# Editing a helical minibinder against a Paenibacillus JAB domain-containing protein

The surface covered by the binder lay on a JAB domain-containing protein from an unclassified Paenibacillus. It combined largely hydrophobic and aromatic strand residues with neighbouring helices that offered both leucines and polar side chains. The 66-residue minibinder rested its second helix on this surface, with support from its N-terminal loop. All structures and binding outcomes described here were computed, not measured.

Target sequence: MNRKIYLSERTMTKMHELTKAYPDVENGGIIFGRMNTRWIKIYDVSDAGPRARRSRYGVVFDNTYLLEYTSRKEAEDHFFVGTWHSHPSGCSTYPSSTDKETMVLLSKNFEICYYPVFCITKFEDGLFSLNFYELNEKQRIATREYILF

Starting binder sequence: MIPGPTAEEMKNPELLRRWLARVKLVYEIQTYFSGGGLSPEERRSIEFIIRLAERLIRRLERERRR

Computed backbone of the complex, before any changes:
């Protein structure tokens, strides 16, 4: 319920690079790791893929890329634990109403993942920002701290 | 465009179930994340593939129980 989030430094660096590459549109992908009722350990994220379509309002993912990437991560015992996406320059890292709707739907429709985490990033004026969010039992957004490892 | 299962996955219901789980995950993420979403044609195609895979899995499981 109130799980500790561990984020590998390699994964943080990767999200920084992927966010910096598309500062004026949304980028995003899947968060991979392991979890239980006490912690989430994040080892990697995907990109949206080489055929993704990115805009200020969303990302249309490259399905072939995501399927292949997810298969490789599963072979490494790293599983879906959430999603991440970036917000364009000029926007906050707080979830929009559309983001919250997505969080609610994914939390209800994915029975094998209790309370997936959501990460929102931004790159603006040379500064990378990153925040984790979860929905609580009342479907309210809660910001979560994380520990680098 | 969704790459199909491998020949090994097509013959092994446990592997085909894992492939299908990945397809469903990506479909749900695509459905909820994109502002423009999948086209109606893309959505129908994926749903059709899911139904075919489910039928094949059931047939493979029956054949293994003999």
């Amino acid at each position: 319920m109130n799980r500790k989030i561990y984020l590998s430094e390699r994964t943080m660096t990767k999200m920084h690079e992927l966010t910096k590459a598309y500062p004026d549109v949304e980028n995003g992908g899947i968060i991979f790791g392991r979890m239980n009722t006490r912690w989430i350990k994040i080892y990697d994220v995907s990109d949206a893929g080489p055929r993704a379509r990115r805009s200020r309002y969303g990302v249309v993912f490259d399905n072939t890329y995501l399927l292949e990437y997810t298969s490789r991560k599963e072979a490494e015992d790293h599983f879906f634990v959430g999603t991440w996406h970036s917000h364009p320059s000029g926007c906050s890292t707080y979830p929009s109403s559309t983001d919250k709707e997505t969080m609610v739907l994914l939390s209800k429709n994915f029975e094998i993942c209790y309370y997936p985490v959501f990460c929102i990033t931004k790159f603006e004026d040379g500064l990378f920002s990153l925040n984790f969010y979860e929905l609580n039992e009342k479907q309210r957004i809660a910001t979560r701290e994380y520990i680098l490892f | 465009m969704i790459p199909g299962p491998t020949a090994e996955e097509m013959k092994n219901p446990e592997l085909l179930r894992r492939w299908l789980a990945r397809v469903k995950l990506v479909y749900e993420i695509q459905t909820y994340f994109s502002g423009g979403g999948l086209s109606p044609e893309e959505r129908r195609s994926i749903e059709f593939i899911i139904r075919l895979a489910e039928r094949l899995i059931r047939r493979l499981e029956r054949e293994r129980r003999r």

Each trial applied one or two edits to the incumbent, the best design up to that point, and was judged against it. Edits always refer to binder positions.

## Trial 1: R22W/E28Q

Both edits fell in the binder's second helix. R22 had lain against target T70, S71 and E74, forming a salt bridge with E74, while E28 had touched target N109.

Predicted binding was greatly reduced, and the starting design remained the incumbent. The variant could not be placed reliably on the target. Tryptophan is bulky and cannot form the salt bridge, which offered a plausible cause, but its effect was not separated from that of E28Q.

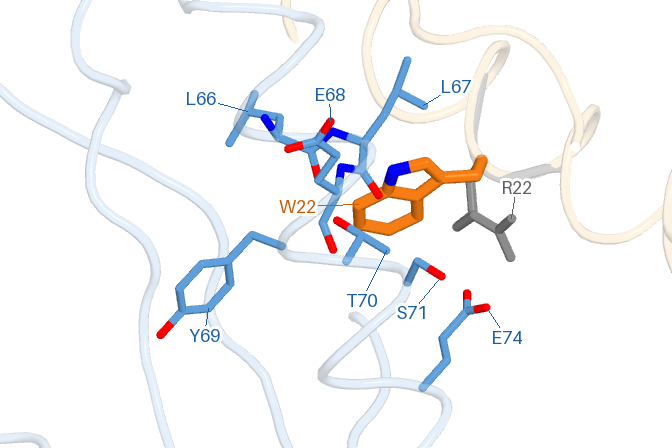
R22W with the variant laid onto the earlier design's pose, showing the old side chain in gray, the new one in orange and target residues, including T70, S71 and E74, in blue. The close-ups each come from a single predicted structure, whose polar contacts are dashed; the text follows the consensus of the predictions, so the two can differ.

## Trial 2: M1D/Q30F

At the binder's N-terminus, M1 had hydrogen-bonded through its backbone to target T64. Q30, in the second helix, had rested on target V60 and F61 and hydrogen-bonded to N63 and the F61 backbone.

Predicted binding was essentially unchanged, and the edits were not kept. D1 preserved the bond to target T64, as a backbone contact often can after a side chain changes. F30 lay against target V60 and N63 without the glutamine's hydrogen bonds. Elsewhere, binder V23 lost contact with target L67, binder I29 with target F80, and the binder Y32 backbone lost its bond to target T102. Burial of the aromatic ring may have offset these losses.

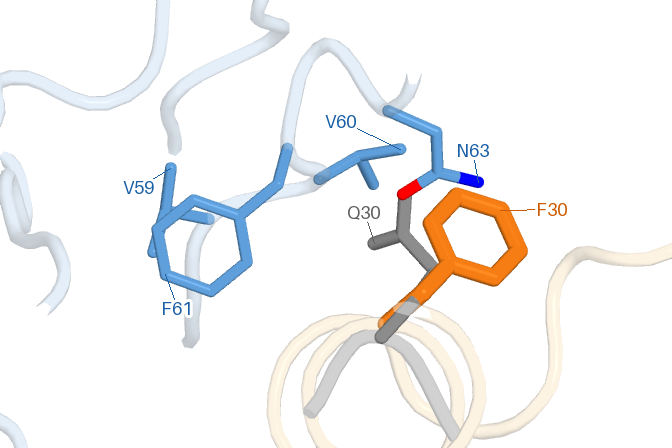
Q30F beside target V59, V60, F61 and N63.

## Trial 3: V26F

V26, in the binder's second helix, had sat against N63, L66 and L67 on a target helix.

Predicted affinity decreased sharply, and the edit was dropped. No dependable binding pose emerged. Small side chains let helices approach closely, so the phenylalanine ring probably needed more room than this site offered.

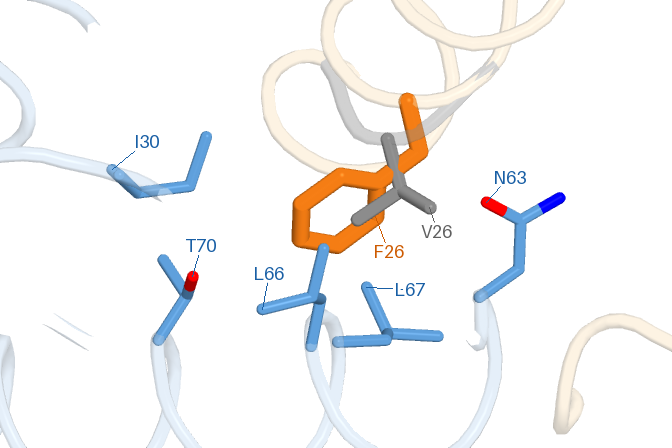
V26F among target I30, N63, L66, L67 and T70.

## Trial 4: V26Q/G35H

The same valine, next to target N63, L66 and L67, became glutamine. G35, in the loop after the binder's second helix, had only grazed target Y57.

This was a much poorer predicted binder, with no well-defined pose, and it was discarded. Glutamine is longer than valine and would have brought a polar amide against the target's leucines. Together with V26F, this suggested a need for a compact nonpolar residue, although G35H could also have contributed.

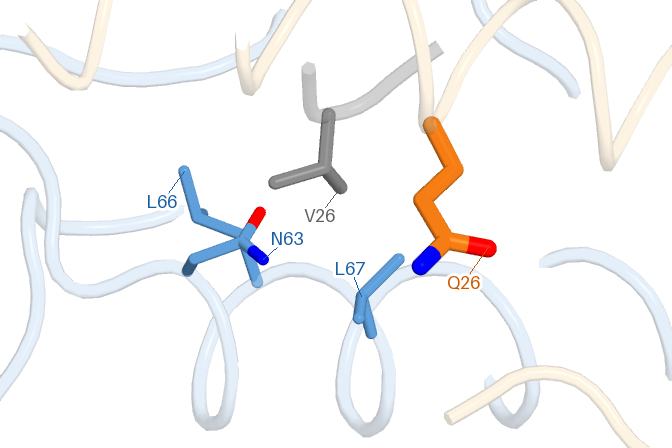
V26Q next to target N63, L66 and L67.

## Trial 5: P3G/F33D

P3, in the binder's N-terminal loop, had contacted target T64 and L67. F33, at the end of the second helix, had nestled among target F61, T83, H85 and T102.

The pair greatly reduced predicted binding and was not retained. The binder's placement became uncertain. Aspartate would have put a charge, costly to strip of water, where an aromatic ring had been, and glycine may have loosened the terminal loop. Either edit could have been responsible.

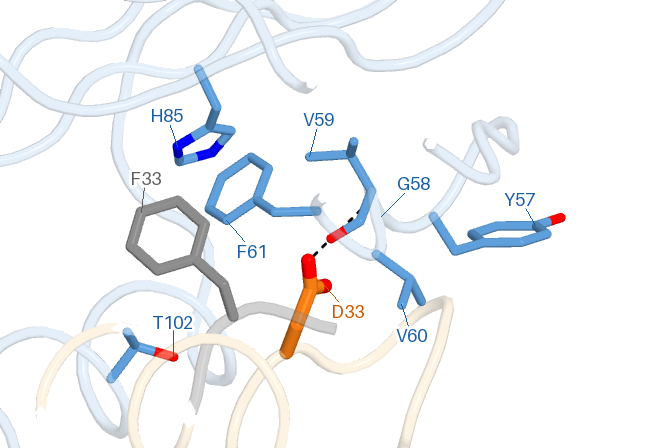
F33D with target residues including V59, F61, H85 and T102.

## Trial 6: M1Q/F33L

These edits replaced M1, whose backbone had bonded to target T64, and F33, whose ring had met target F61, T83, H85 and T102.

Predicted affinity stayed about level, so the incumbent stood. Q1 kept the backbone bond, and L33 still reached target F61 and T102, though not T83 or H85. Binder V23 lost its contact with target L67. Leucine apparently supplied enough hydrophobic surface at position 33, and position 1 again seemed indifferent to its side chain.

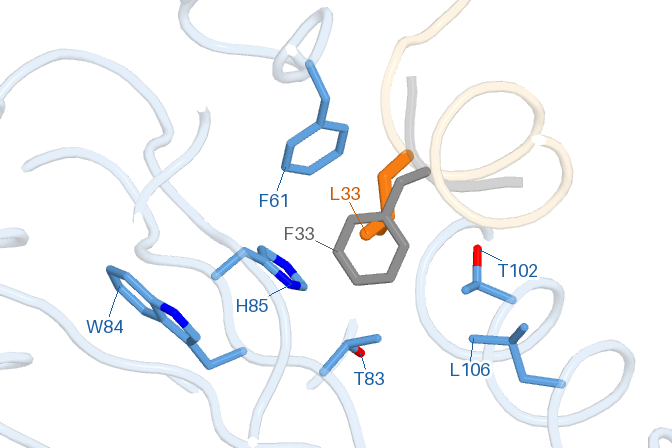
F33L with target residues including F61, T83, H85 and T102.

## Trial 7: I29F

I29, in the binder's second helix, had fitted against a hydrophobic cluster formed by target I30, F61 and F80.

The variant was a poorer predicted binder and was set aside. It had no trustworthy pose from which to read contacts. Since phenylalanine is also hydrophobic, the likely problem was the size and rigid shape of its ring.

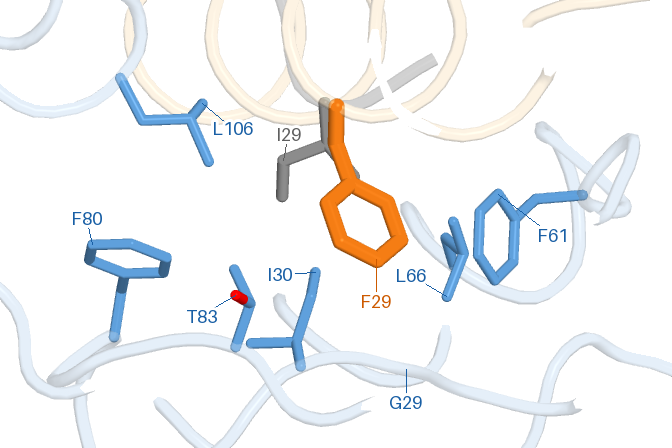
I29F amid target residues including I30, F61, F80 and L106.

## Trial 8: L25A

One helical turn earlier, binder L25 had leaned on the rings of target F80 and F110.

Predicted binding was strongly reduced, no reliable pose was found, and the leucine stayed. Alanine suits a helix well, so the loss probably came from removing hydrophobic contact: a methyl group would struggle to reach those rings.

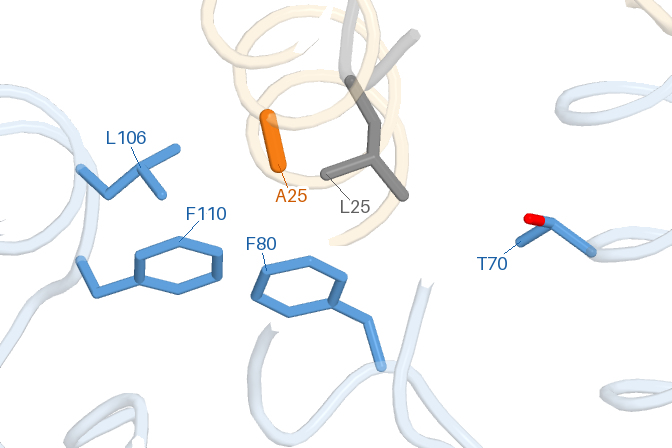
L25A near target T70, F80, L106 and F110.

## Trial 9: G35R/G37R

Both glycines lay in the loop between the binder's second and third helices. G35 had made only marginal contact with target Y57, and G37 with target V60.

Predicted binding was greatly improved, and this variant became the incumbent. R35 lay against target T98 and formed a salt bridge with D99, while the R37 backbone hydrogen-bonded to target R53. Binder F33 and S34 gained main-chain hydrogen bonds with the backbone of target V59, although binder Y32 lost its backbone bond to target T102. The loop appeared to have become an additional anchor through charge pairing and backbone bonding, but this trial could not divide the credit between the arginines.

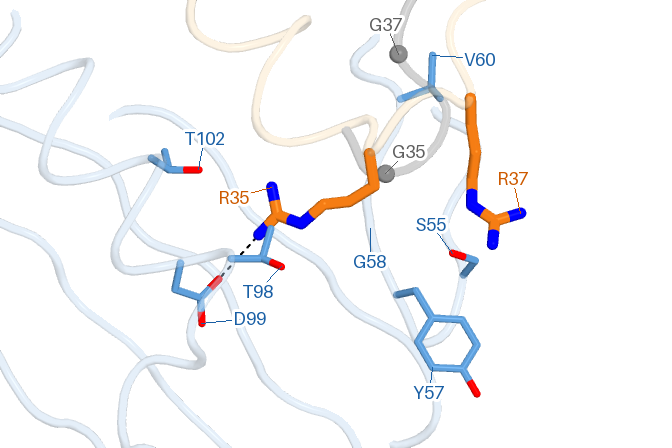
G35R/G37R with target residues including Y57, V60, T98 and D99.

## Trial 10: R22T/Q30I

In the new incumbent, R22 had still touched target T70 and S71 and paired with E74. Q30 had kept its contact with target V60 and its hydrogen bonds to N63 and the F61 backbone.

A large decrease in predicted affinity followed, leaving no credible pose, and neither edit was kept. Threonine could not replace the salt bridge, nor isoleucine the hydrogen bonds. Both are also β-branched, which tends to suit helices less well than the residues they replaced. Any of these effects may have mattered.

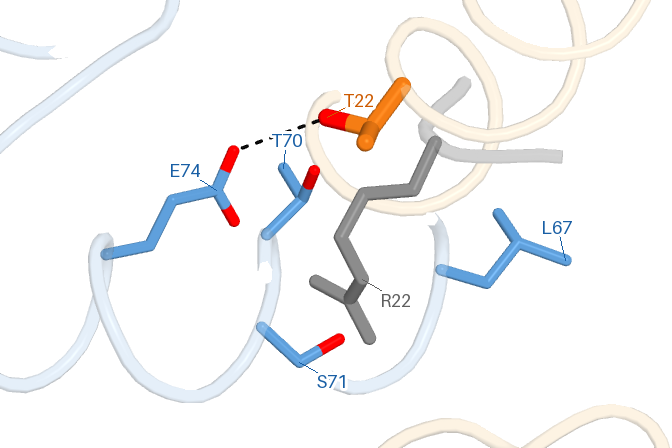
R22T facing target L67, T70, S71 and E74.

## Trial 11: Y32G

Y32, near the end of the binder's second helix, had spread across T102, L105 and L106 on a target helix.

Predicted affinity increased, and Y32G joined G35R/G37R in the incumbent. The G32 backbone regained the hydrogen bond to target T102. Binder I29 now reached target L106, and binder R35 also hydrogen-bonded to T102. Glycine usually destabilizes a helix, but removing the tyrosine may have let its neighbours settle closer to the target.

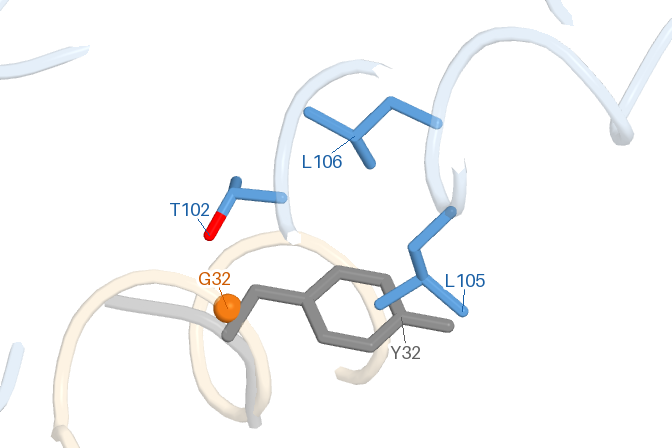
Y32G opposite target T102, L105 and L106.

## Trial 12: R22F/Q30V

R22 had lain along target T70 and S71 with its salt bridge to E74, and Q30 had contacted target V60, F61 and N63.

The result was a far poorer predicted binder that could not be positioned with confidence, and the incumbent was retained. Every variant lacking R22 had fared badly, whereas Q30F had been tolerated alongside M1D, which pointed toward the arginine. However, R22 was never edited alone, and a β-branched residue at position 30 may have carried its own cost.

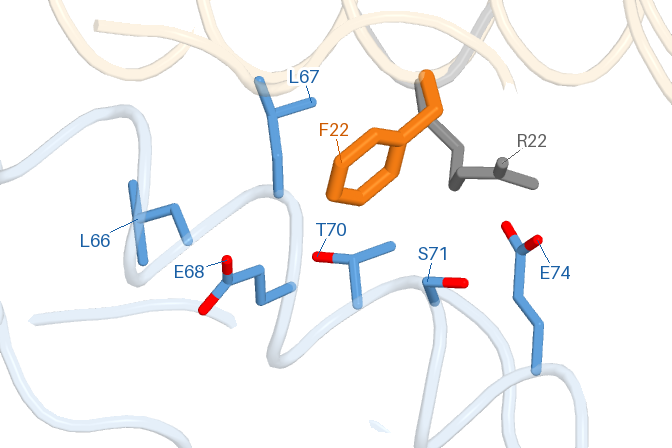
R22F with the variant laid onto the earlier design's pose, near target residues including L67, T70, S71 and E74.

## Trial 13: F48Y

F48, in the binder's third helix, had made no consistent contact with the target.

There was no appreciable change in predicted binding, and the edit was not carried forward. Y48 likewise had no lasting target contact, so its added hydroxyl presumably had little bearing on the interface.

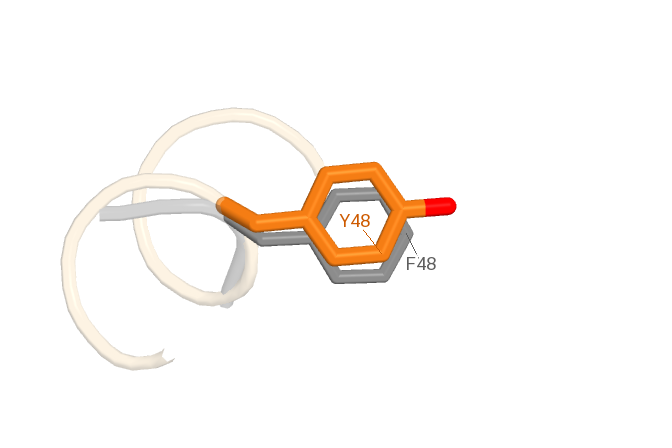
F48Y, with no target residue close enough to be drawn.

## Trial 14: R35L

R35, in the binder's loop, had rested on target T98, hydrogen-bonded to T98 and T102, and formed the salt bridge with D99.

Predicted affinity decreased steeply, so arginine was kept. L35 touched target Y57 and T98 but made none of the polar interactions. This single edit showed that R35 mattered in its own right, most likely because nonpolar contact could not substitute for its charge and hydrogen bonds.

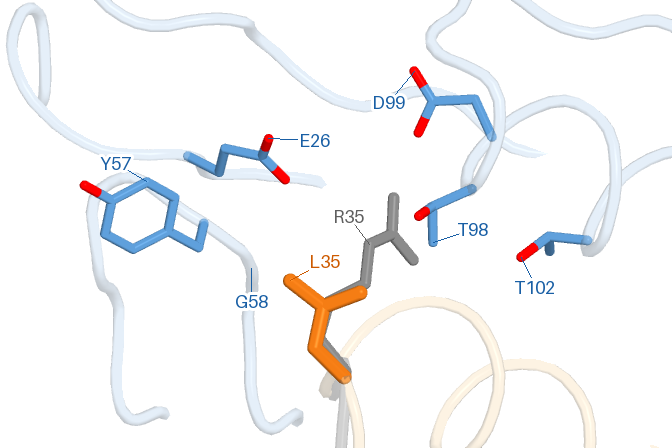
R35L with target residues including Y57, T98, D99 and T102.

## Trial 15: E28L/I29L

In the incumbent's second helix, E28 had merely brushed target L105, L106 and N109. Its neighbour I29 had sat among target I30, F61, F80, T83 and L106.

This variant was a better predicted binder and became the incumbent. L28 settled against target L105, N109 and F110, while L29 kept target I30, F61 and L106 but gave up F80 and T83. Binder I2 gained contact with target N63, and binder R35 with target Y57. Covering a mostly nonpolar patch with leucine instead of glutamate was a plausible source of the gain, though neither edit was tested alone.

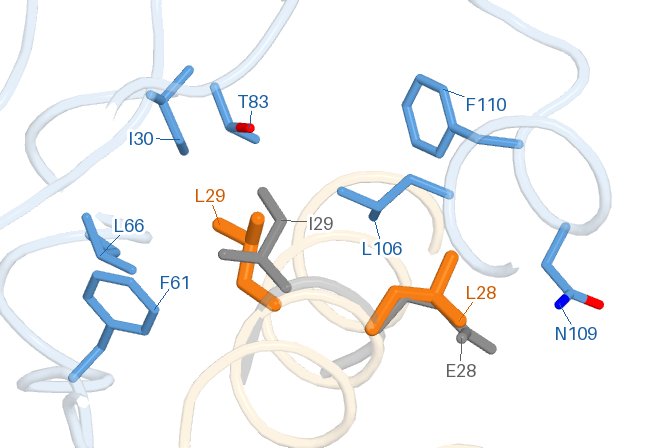
E28L/I29L with target residues including I30, F61, L106, N109 and F110.

## Trial 16: T31E/I46L

T31, in the binder's second helix, had lain against target L105. I46, in the third helix, had scarcely reached target N63.

Predicted binding remained about the same, and the edits were not adopted. E31 only skimmed target L105, whereas L46 made fuller contact with target N63, and binder R37 gained a hydrogen bond to target S55. These small losses and gains may have cancelled out.

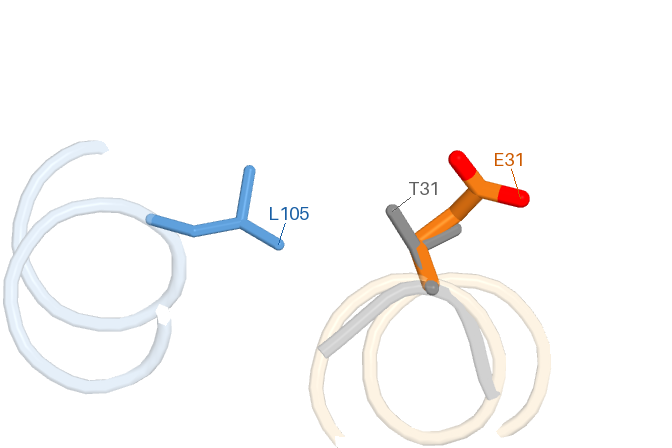
T31E beside target L105.

## Final design: E28L/I29L/Y32G/G35R/G37R

The best design was the incumbent from trial 15, which also carried the edits of trials 9 and 11. It was a far better predicted binder than the starting design, and its interface was modelled with confidence. That interface also included a salt bridge between E42, in the binder's third helix, and target R53.

Final binder sequence: MIPGPTAEEMKNPELLRRWLARVKLVYLLQTGFSRGRLSPEERRSIEFIIRLAERLIRRLERERRR

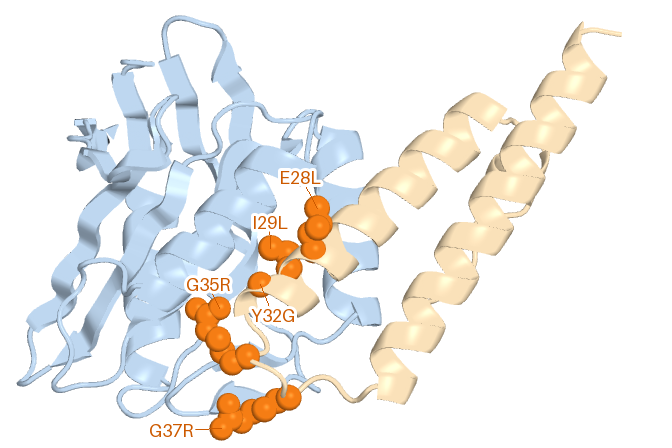
The whole final complex, with the target in pale blue, the binder in pale orange and the side chains of E28L/I29L/Y32G/G35R/G37R as orange spheres.

## What the predictions favored for this target

The predictions favored a binder helix with a closely fitted hydrophobic face. This meant leucine at position 25 against target F80 and F110, compact valine at 26 against target L66 and L67, and leucines at 28 and 29 spanning target I30, F61, L105, L106 and F110. Position 33 accepted phenylalanine or leucine beside target F61, and position 32 did better with glycine than tyrosine.

Around that face, the best-supported polar anchor was arginine at binder position 35, paired with target D99, in a stretch whose backbone bonded to target V59 and R53. Keeping binder R22 opposite target E74 was also favored, on evidence from paired edits only. Binder positions 1, 31, 46 and 48 tolerated the edits tried.

The predictions argued against phenylalanine at binder position 26 or 29, alanine at 25 and leucine at 35. Less certainly, because they came with other edits, they also disfavored a polar residue at 26, an acidic one at 33 and β-branched residues at 30.